# Side-chain requirements of a minibinder against a Streptomyces amidohydrolase family protein

An arginine on a β-strand is the most distinctive residue of this site, offering a partner both a backbone to pair with and a charged side chain. It belongs to a nicotinamide-nucleotide amidohydrolase family protein from Streptomyces, the target here of a 64-residue minibinder. All complexes are computational models, and the binding outcomes drawn from them are predicted rather than measured.

Target sequence: MTEAARVLALLAERGQTLAVAESLTGGLVAAELTGVPGASASFRGSVTAYATALKHELLGVDEALLAERGAVDPEVASQMAAGVRARLGADWGIATTGVAGPDPQDGQPVGTVYVAVAGPAGTVAGSAGEASPTGSPAGSRAGSPTGKVVPLRLNGDRGEIRRESVRIVLALLHGELSGNARAQDTEQNGGN

Starting binder: GKHTEEEMRDLELELGIEFEDPEEYYEDPIEILERMVEIEKERGDEENYEKYKRLLELYKKAAQ

Backbone model:
């Protein structure tokens, strides 16, 4: 069973949905998910915001941030995940942005990658509070209660960097879904 | 420790993945590495499976 299949199974068990924002991966995350039979039960859709301006136009990433730091930035990744989650009306959003090469971009060397996840308020591991299960994130930042960003340096050629970004963003989401599911199971499994 | 950090960096270089600024977000690398161990096990890549297992062990130790 692939990582995409495991993620989709967990989402289906929870009755939850997923939206995807992609830059460097160019649609490969969505392709991996839609390759799983029955993906439409949980996968709502994706946005390939490849040009920098489209990150604002389609996903609502802050224009001043993009102008100041470019597209390859942890806060941009965070806002992409939150933005696609909100715009496509999903419970979860994930995002990839970075430099696949062969040339550097936005002042960042080849292999600089940020992967991000945004979930319902109070569901991302490391959050302290009990938040409403239906709450929307008020904003996204690295380490915020509603989302996480993982900064990476990946090696290899353009294809390897793109494929590894797919694996890692799905692994990040899987970890969030598994942590949340275990907490819920503990509360419910008291009576056999 | 210093030896643990050196080994972590060596393994990251060999695997072609480096977690930037891990001191702030140790739990995130641990979550990802747990999945990477299982992914490599399922692929039958014994060498990378053992490297990810060791790297995961070191990250868990660093998070203590």
């Amino acid at each position: 069973m692939t990582e995409a299949a495991r993620v989709l199974a967990l989402l289906a068990e929870r009755g939850q949905t997923l939206a995807v924002a992609e830059s460097l991966t160019g649609g490969l995350v969505a392709a991996e998910l839609t390759g799983v039979p029955g993906a439409s039960a949980s996968f709502r859709g994706s946005v390939t915001a490849y040009a920098t301006a489209l990150k604002h136009e389609l996903l609502g990433v802050d224009e001043a941030l993009l102008a100041e730091r470019g597209a390859v930035d942890p806060e941009v990744a965070s806002q992409m995940a939150a933005g696609v989650r909100a715009r496509l009306g999903a419970d979860w959003g994930i995002a990839t942005t970075g430099v696949a090469g062969p040339d550097p971009q936005d002042g960042q060397p080849v292999g600089t990658v940020y992967v991000a996840v945004a979930g319902p308020a109070g569901t991302v591991a490391g959050s302290a509070g009990e938040a409403s299960p239906t709450g929307s994130p008020a904003g996204s930042r690295a380490g915020s209660p509603t989302g996480k960003v993982v900064p990476l340096r990946l090696n290899g050629d353009r294809g390897e960097i793109r494929r590894e970004s797919v694996r890692i963003v799905l692994a990040l989401l899987h970890g969030e879904l598994s942590g949340n599911a275990r907490a819920q199971d503990t509360e419910q499994n008291g009576g056999n | 420790g210093k030896h643990t950090e050196e080994e972590m960096r060596d393994l990251e270089l060999e695997l072609g993945i480096e977690f930037e600024d891990p001191e702030e977000y140790y739990e995130d690398p641990i979550e990802i590495l747990e999945r990477m161990v299982e992914i490599e096990k399922e692929r039958g890549d014994e060498e990378n499976y053992e490297k990810y297992k060791r790297l995961l062990e070191l990250y868990k130790k660093a998070a203590q």

In the starting model, binder Gly16, Glu18 and Glu20 form backbone hydrogen bonds with target Asn155, Arg153 and Pro151, respectively. The binder's second helix lies across the neighbouring target helices. Each variant is made from, and compared with, the best design so far, called the working design.

## 1. E18F and R35E

For E18F with R35E, the predicted verdict is a loss. Binder Arg35, on the second helix, forms a salt bridge with target Glu3 and a hydrogen bond with His174. A glutamate there would plausibly repel Glu3, but the variant has no reliable modelled position, and the new phenylalanine on the binder's strand may also contribute.

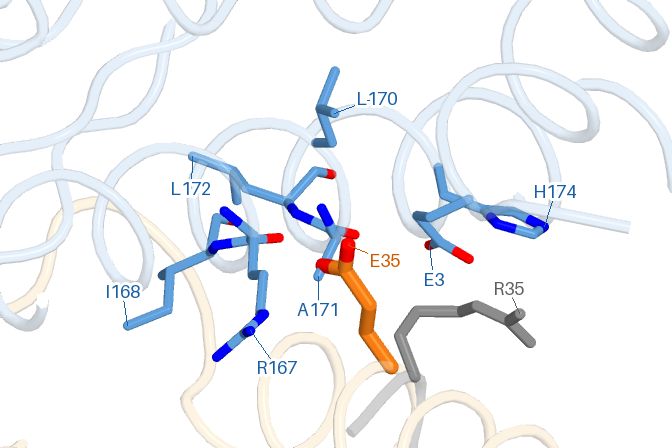
R35E overlaid on the earlier pose near target Glu3, Ala171 and His174, with the old side chain gray, the new one orange and target residues blue. Here and below, any dashes link polar atoms that lie close in one sampled model; the description keeps to bonds found in a majority of the models.

## 2. G16D and E42G

The computed effect of G16D and E42G on binding is negative. Binder Gly16 sits in the loop entering the strand, while Glu42 forms a salt bridge from the second helix to target Arg6. No convincing complex emerges. Aspartate may restrict a backbone that needs glycine's freedom, and glycine at 42 cannot make the bridge.

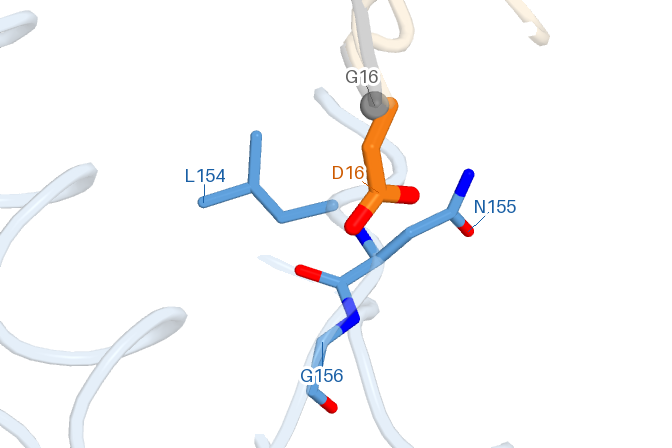
G16D overlaid on the earlier pose beside target Leu154, Asn155 and Gly156.

## 3. L13T, G16D and E42Y

Under L13T, G16D and E42Y, predicted binding is worse. Binder Leu13, in the first helix, only grazes target Asn155, whereas the other mutations again alter the glycine and remove the charge facing target Arg6. Those two seem the likelier causes, although the binder's placement is too uncertain to tell.

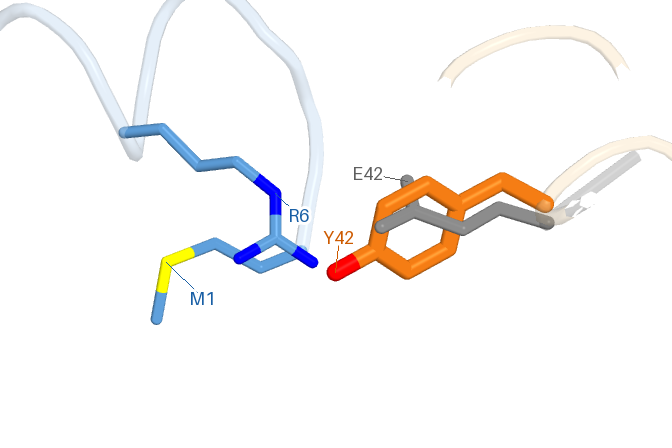
E42Y superimposed on the earlier pose near target Met1 and Arg6.

## 4. G16Q and R35Y

Should G16Q and R35Y be adopted, the target is expected to be held more weakly. Glutamine adds a side chain where the binder's loop meets target Asn155, and tyrosine cannot reproduce the salt bridge to target Glu3. With no dependable geometry for the variant, either could be responsible.

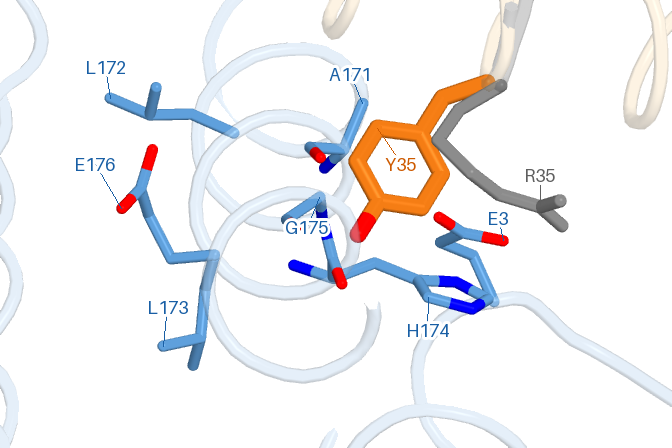
R35Y laid onto the earlier pose among target Glu3, Ala171 and His174.

## 5. I39K and E42Y

With I39K and E42Y, modelled binding deteriorates relative to the working design. Binder Ile39 rests against target Glu3, a helical turn from Glu42. Lysine might seem a good partner for Glu3, yet the complex is poorly defined. One possibility is that adding a positive charge while removing a negative one suits nearby target Arg6 and Arg167 badly.

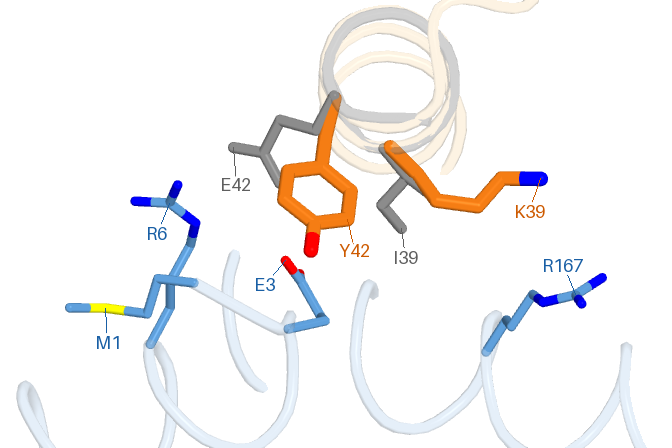
I39K and E42Y overlaid on the earlier pose near target Glu3, Arg6 and Arg167.

## 6. E18R and F19S

The computed verdict on E18R with F19S is a loss. Binder Phe19 extends from the strand to cover target Val150 and Leu152, a task for which serine is small and polar. The new arginine would also lie beside target Arg153, a like charge. Either could explain why the binder finds no clear placement.

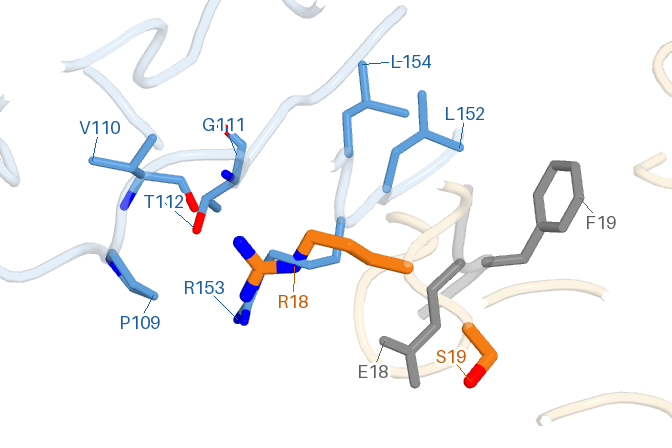
E18R and F19S superimposed on the earlier pose beside target Leu152, Arg153 and Leu154.

## 7. E18L and F19M

E18L and F19M have a negative predicted effect on binding. Methionine keeps binder position 19 hydrophobic, and leucine could in principle keep the backbone bond to target Arg153, but no trustworthy complex results. The strand may need the flat aromatic ring, the glutamate's charge, or both.

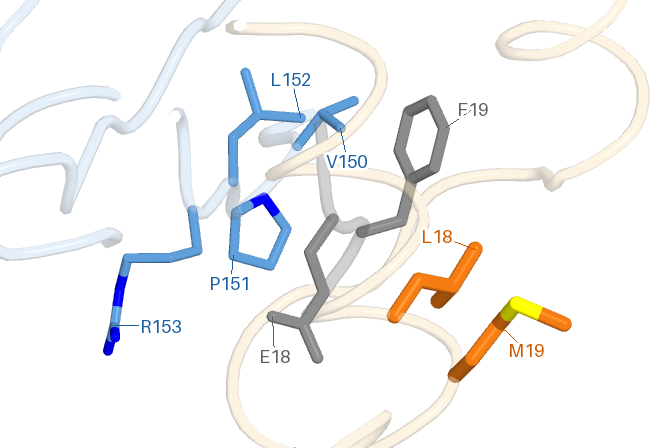
F19M and E18L laid onto the earlier pose along target Val150 to Arg153.

## 8. E31A and R35Y

Under E31A and R35Y, predicted binding is essentially unaffected. Binder Ala31 loses most of the contact with target Gly175 but removes a negative charge near Glu176. Binder Tyr35 exchanges the salt bridge for a hydrogen bond to the backbone of target Glu3, and lies against Glu3, Arg6, Ala171 and His174. Binder Glu40 also gains a salt bridge to target Arg167.

These changes appear to cancel, and the variant is not kept. Tolerance of tyrosine here casts suspicion on G16Q in variant 4, although E31A may be compensating.

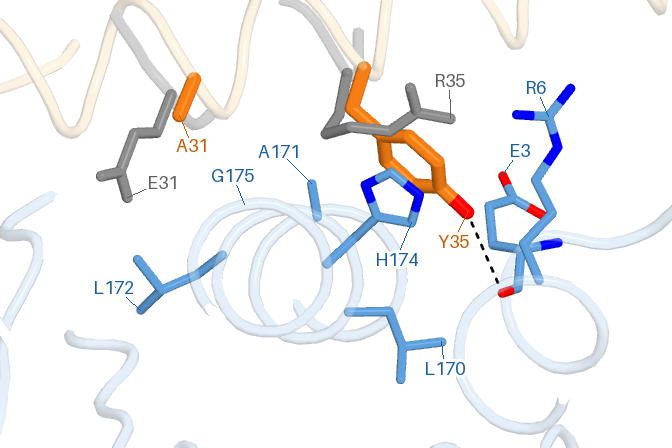
R35Y and E31A with target Glu3, Arg6, Ala171, His174 and Gly175.

## 9. E18D and E31A

If E18D and E31A are adopted, a weaker hold on the target is predicted. Aspartate retains the charge of binder Glu18 but is shorter and less suited to β-strands, which may disturb pairing with target Arg153. The complex is too uncertain to confirm this, and lost contact with target Gly175 could also matter.

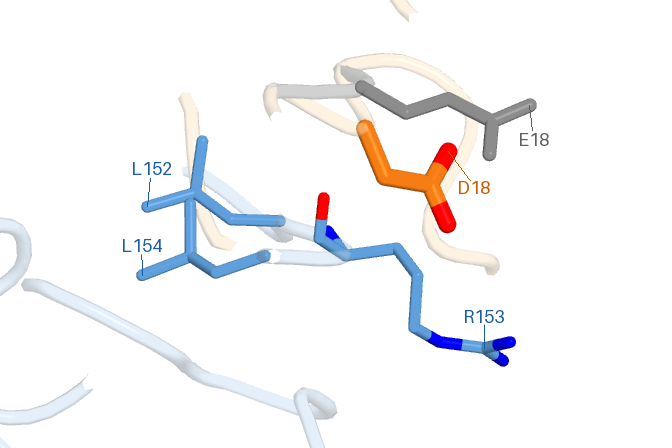
E18D overlaid on the earlier pose opposite target Leu152, Arg153 and Leu154.

## 10. E20V and I39M

With E20V and I39M, predicted binding improves over the working design, which is still the starting sequence. Binder Val20 gives up a salt bridge to target Arg153 but keeps the backbone bond to Pro151 and the packing against Pro151 and Leu152, nonpolar neighbours that plausibly suit valine. Binder Met39 still touches target Glu3, and binder Glu40 gains its bridge to target Arg167. That bridge also appears in the neutral variant 8, so it may not be the whole explanation. Both mutations are carried forward.

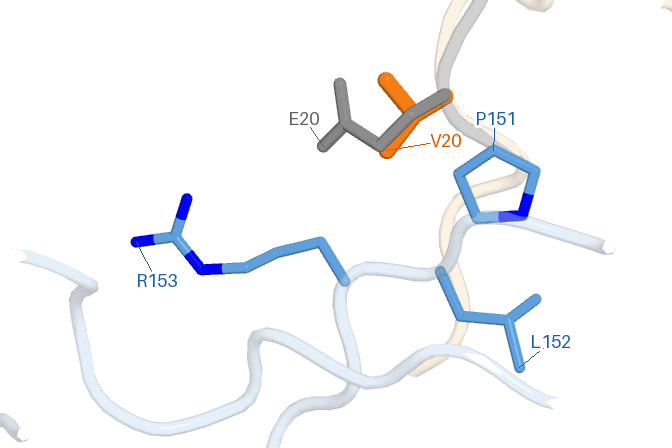
E20V beside target Pro151, Leu152 and Arg153.

## 11. F19L and I32Y

For F19L with I32Y, the verdict is a large predicted loss. Binder Phe19 and Ile32 converge on target Val150 from strand and helix, with Ile32 also meeting target Ala171 and Leu172. Shrinking one side chain while making the other bulkier and more polar probably disrupts this hydrophobic cluster. No credible bound arrangement remains.

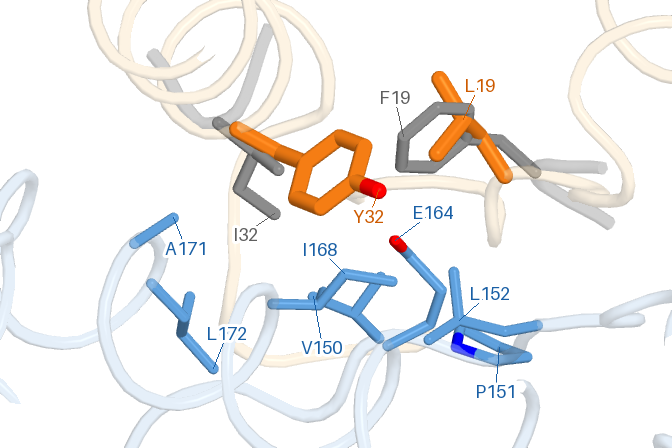
I32Y and F19L superimposed on the earlier pose near target Val150, Leu152, Ile168 and Leu172.

## 12. G1S

The effect of G1S on computed binding is positive. Neither glycine nor serine at the binder's N-terminus makes a lasting contact with the target, so the contacts do not explain the gain. Ser1 joins the working design.

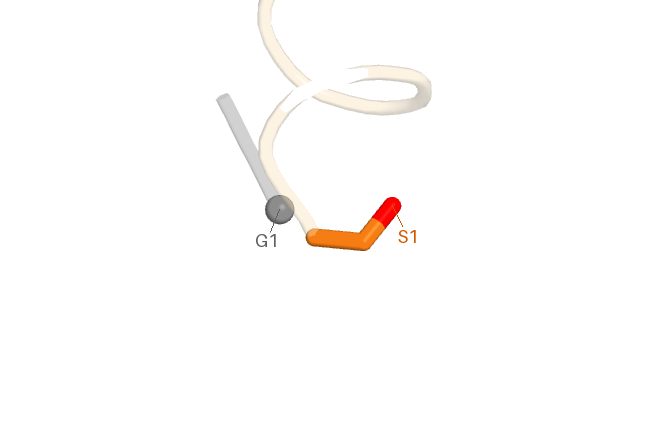
G1S, with no target residue near enough to be drawn.

## 13. F19H, E31F and E40S

Under F19H, E31F and E40S, modelled binding is far worse. Histidine would bring a polar ring to target Val150 and Leu152, phenylalanine adds bulk near target Gly175, and serine forfeits the bridge to target Arg167. The binder cannot be placed reliably and the causes are inseparable, though a replacement of Phe19 again accompanies a loss.

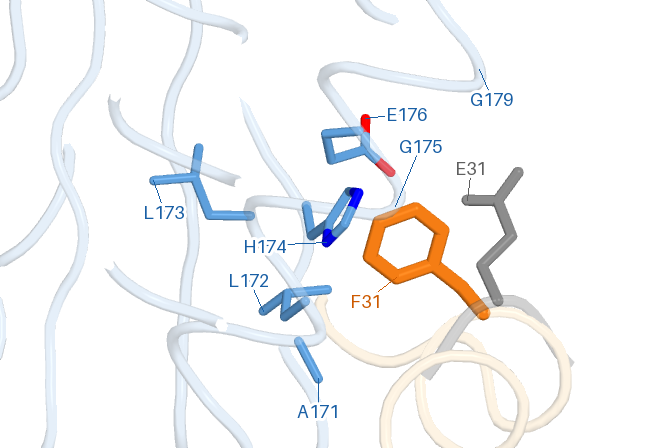
E31F laid onto the earlier pose near target Leu172, Gly175 and Glu176.

## 14. L13K and Y25N

Should L13K and Y25N be adopted, the target is expected to be held more tightly. Binder Lys13 brushes target Asn155 much as leucine does. Replacing Tyr25 in the binder's loop removes packing against target Pro74 and Val149 and a hydrogen bond to Glu75, while binder Pro22 leaves target Pro151.

In exchange, binder Tyr26 settles against target Val149 and Pro151, and binder Glu27 forms a salt bridge with target Lys148. The loop may fit better this way, although neither mutation is tested alone. Both are retained.

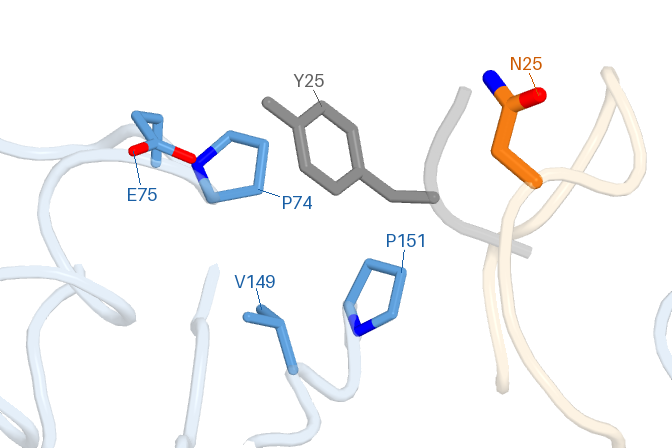
Y25N with target Pro74, Glu75, Val149 and Pro151.

## 15. E31K and E42D

With E31K and E42D, predicted binding falls below that of the working design. Binder Lys31 removes the like-charge pairing with target Glu176, but only skims that residue and Gly175. Binder Asp42 keeps the bridge to target Arg6, and binder Glu27 gains a backbone bond to target Val149 and packing against Val150 and Leu172. These contacts do not clearly account for the loss.

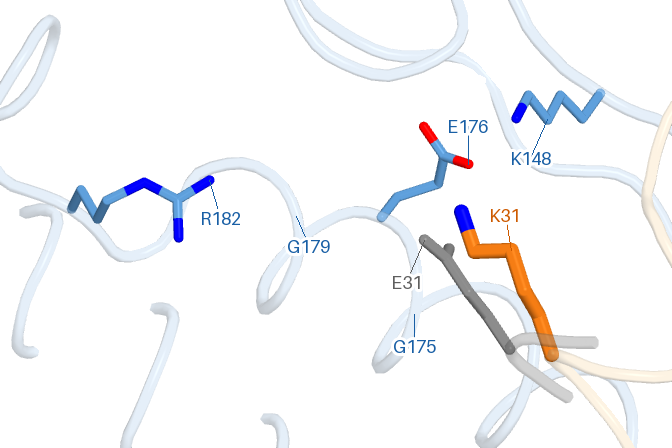
E31K near target Lys148, Gly175 and Glu176.

## 16. I17V, D21S and D28T

The computed verdict on I17V, D21S and D28T is a gain. On the binder's strand, Val17 keeps contact with target Leu154 and Ile168 but no longer reaches Leu152. Binder loop position 21 has no stable contact before or after. Binder Asp28 has by now lost its initial salt bridge to target Lys148, whereas Thr28 hydrogen-bonds to that lysine.

The new bond may help offset packing lost between binder Val20 and target Arg153, and between binder Tyr26 and target Val149 and Pro151. All three mutations are kept, with none individually credited.

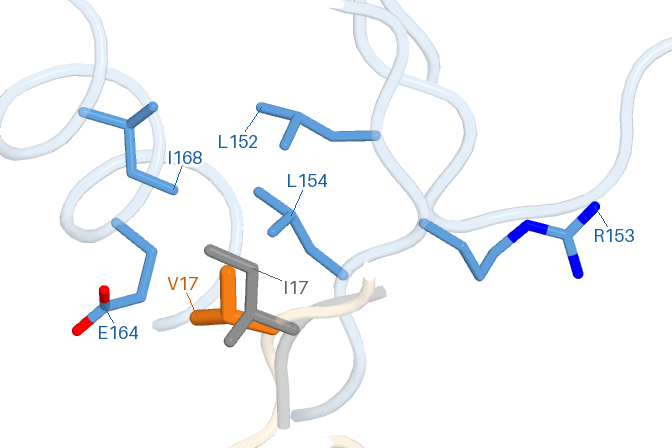
I17V among target Leu152, Leu154 and Ile168.

## 17. I32W and M39I

The predicted effect of I32W and M39I is strongly negative. Binder Ile32 nestles among target Val150, Ile168, Ala171 and Leu172, where tryptophan is probably too large. Restoring isoleucine at 39 also removes a methionine that now lies against target Glu3 and Arg167. No well-defined complex results, and the working design stands.

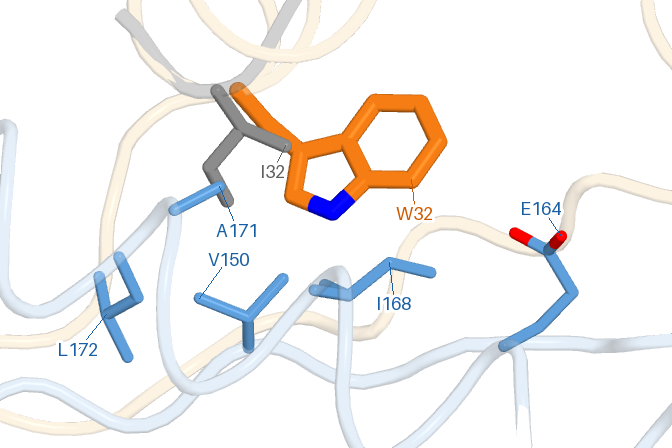
I32W overlaid on the earlier pose among target Val150, Ile168, Ala171 and Leu172.

## The resulting design and what the target favors

The best design carries G1S, L13K, I17V, E20V, D21S, Y25N, D28T and I39M. Its predicted binding is far better than that of the start, and its interface is modelled with confidence.

Final binder: SKHTEEEMRDLEKELGVEFVSPEENYETPIEILERMVEMEKERGDEENYEKYKRLLELYKKAAQ

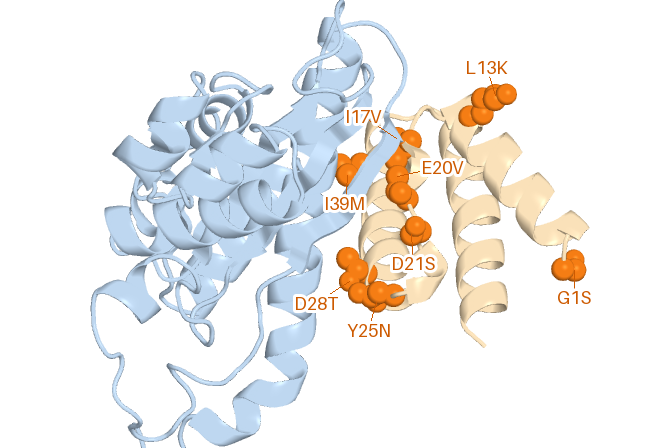
The final complex, with the target pale blue, the binder pale orange and side chains that differ from the start as orange spheres.

The predictions favor a binder that pairs its backbone with target Pro151, Arg153 and Asn155, using Val20, Glu18 and a flexible Gly16. Beside this pairing, an aliphatic residue at binder position 17, phenylalanine at 19 and isoleucine at 32 cover the hydrophobic patch around target Val150, Leu152, Leu154, Ile168 and Leu172.

At the rim, the favored design matches binder Arg35 to target Glu3, binder Glu40 and Glu42 to target Arg167 and Arg6, and binder Thr28 to target Lys148, with binder Met39 adding packing. The predictions argue against replacing binder Gly16, Glu18 or Phe19, placing a large aromatic at 32, reversing the charge at 35 or removing the acid at 42, although each of these cautions rests on mutations made in combination.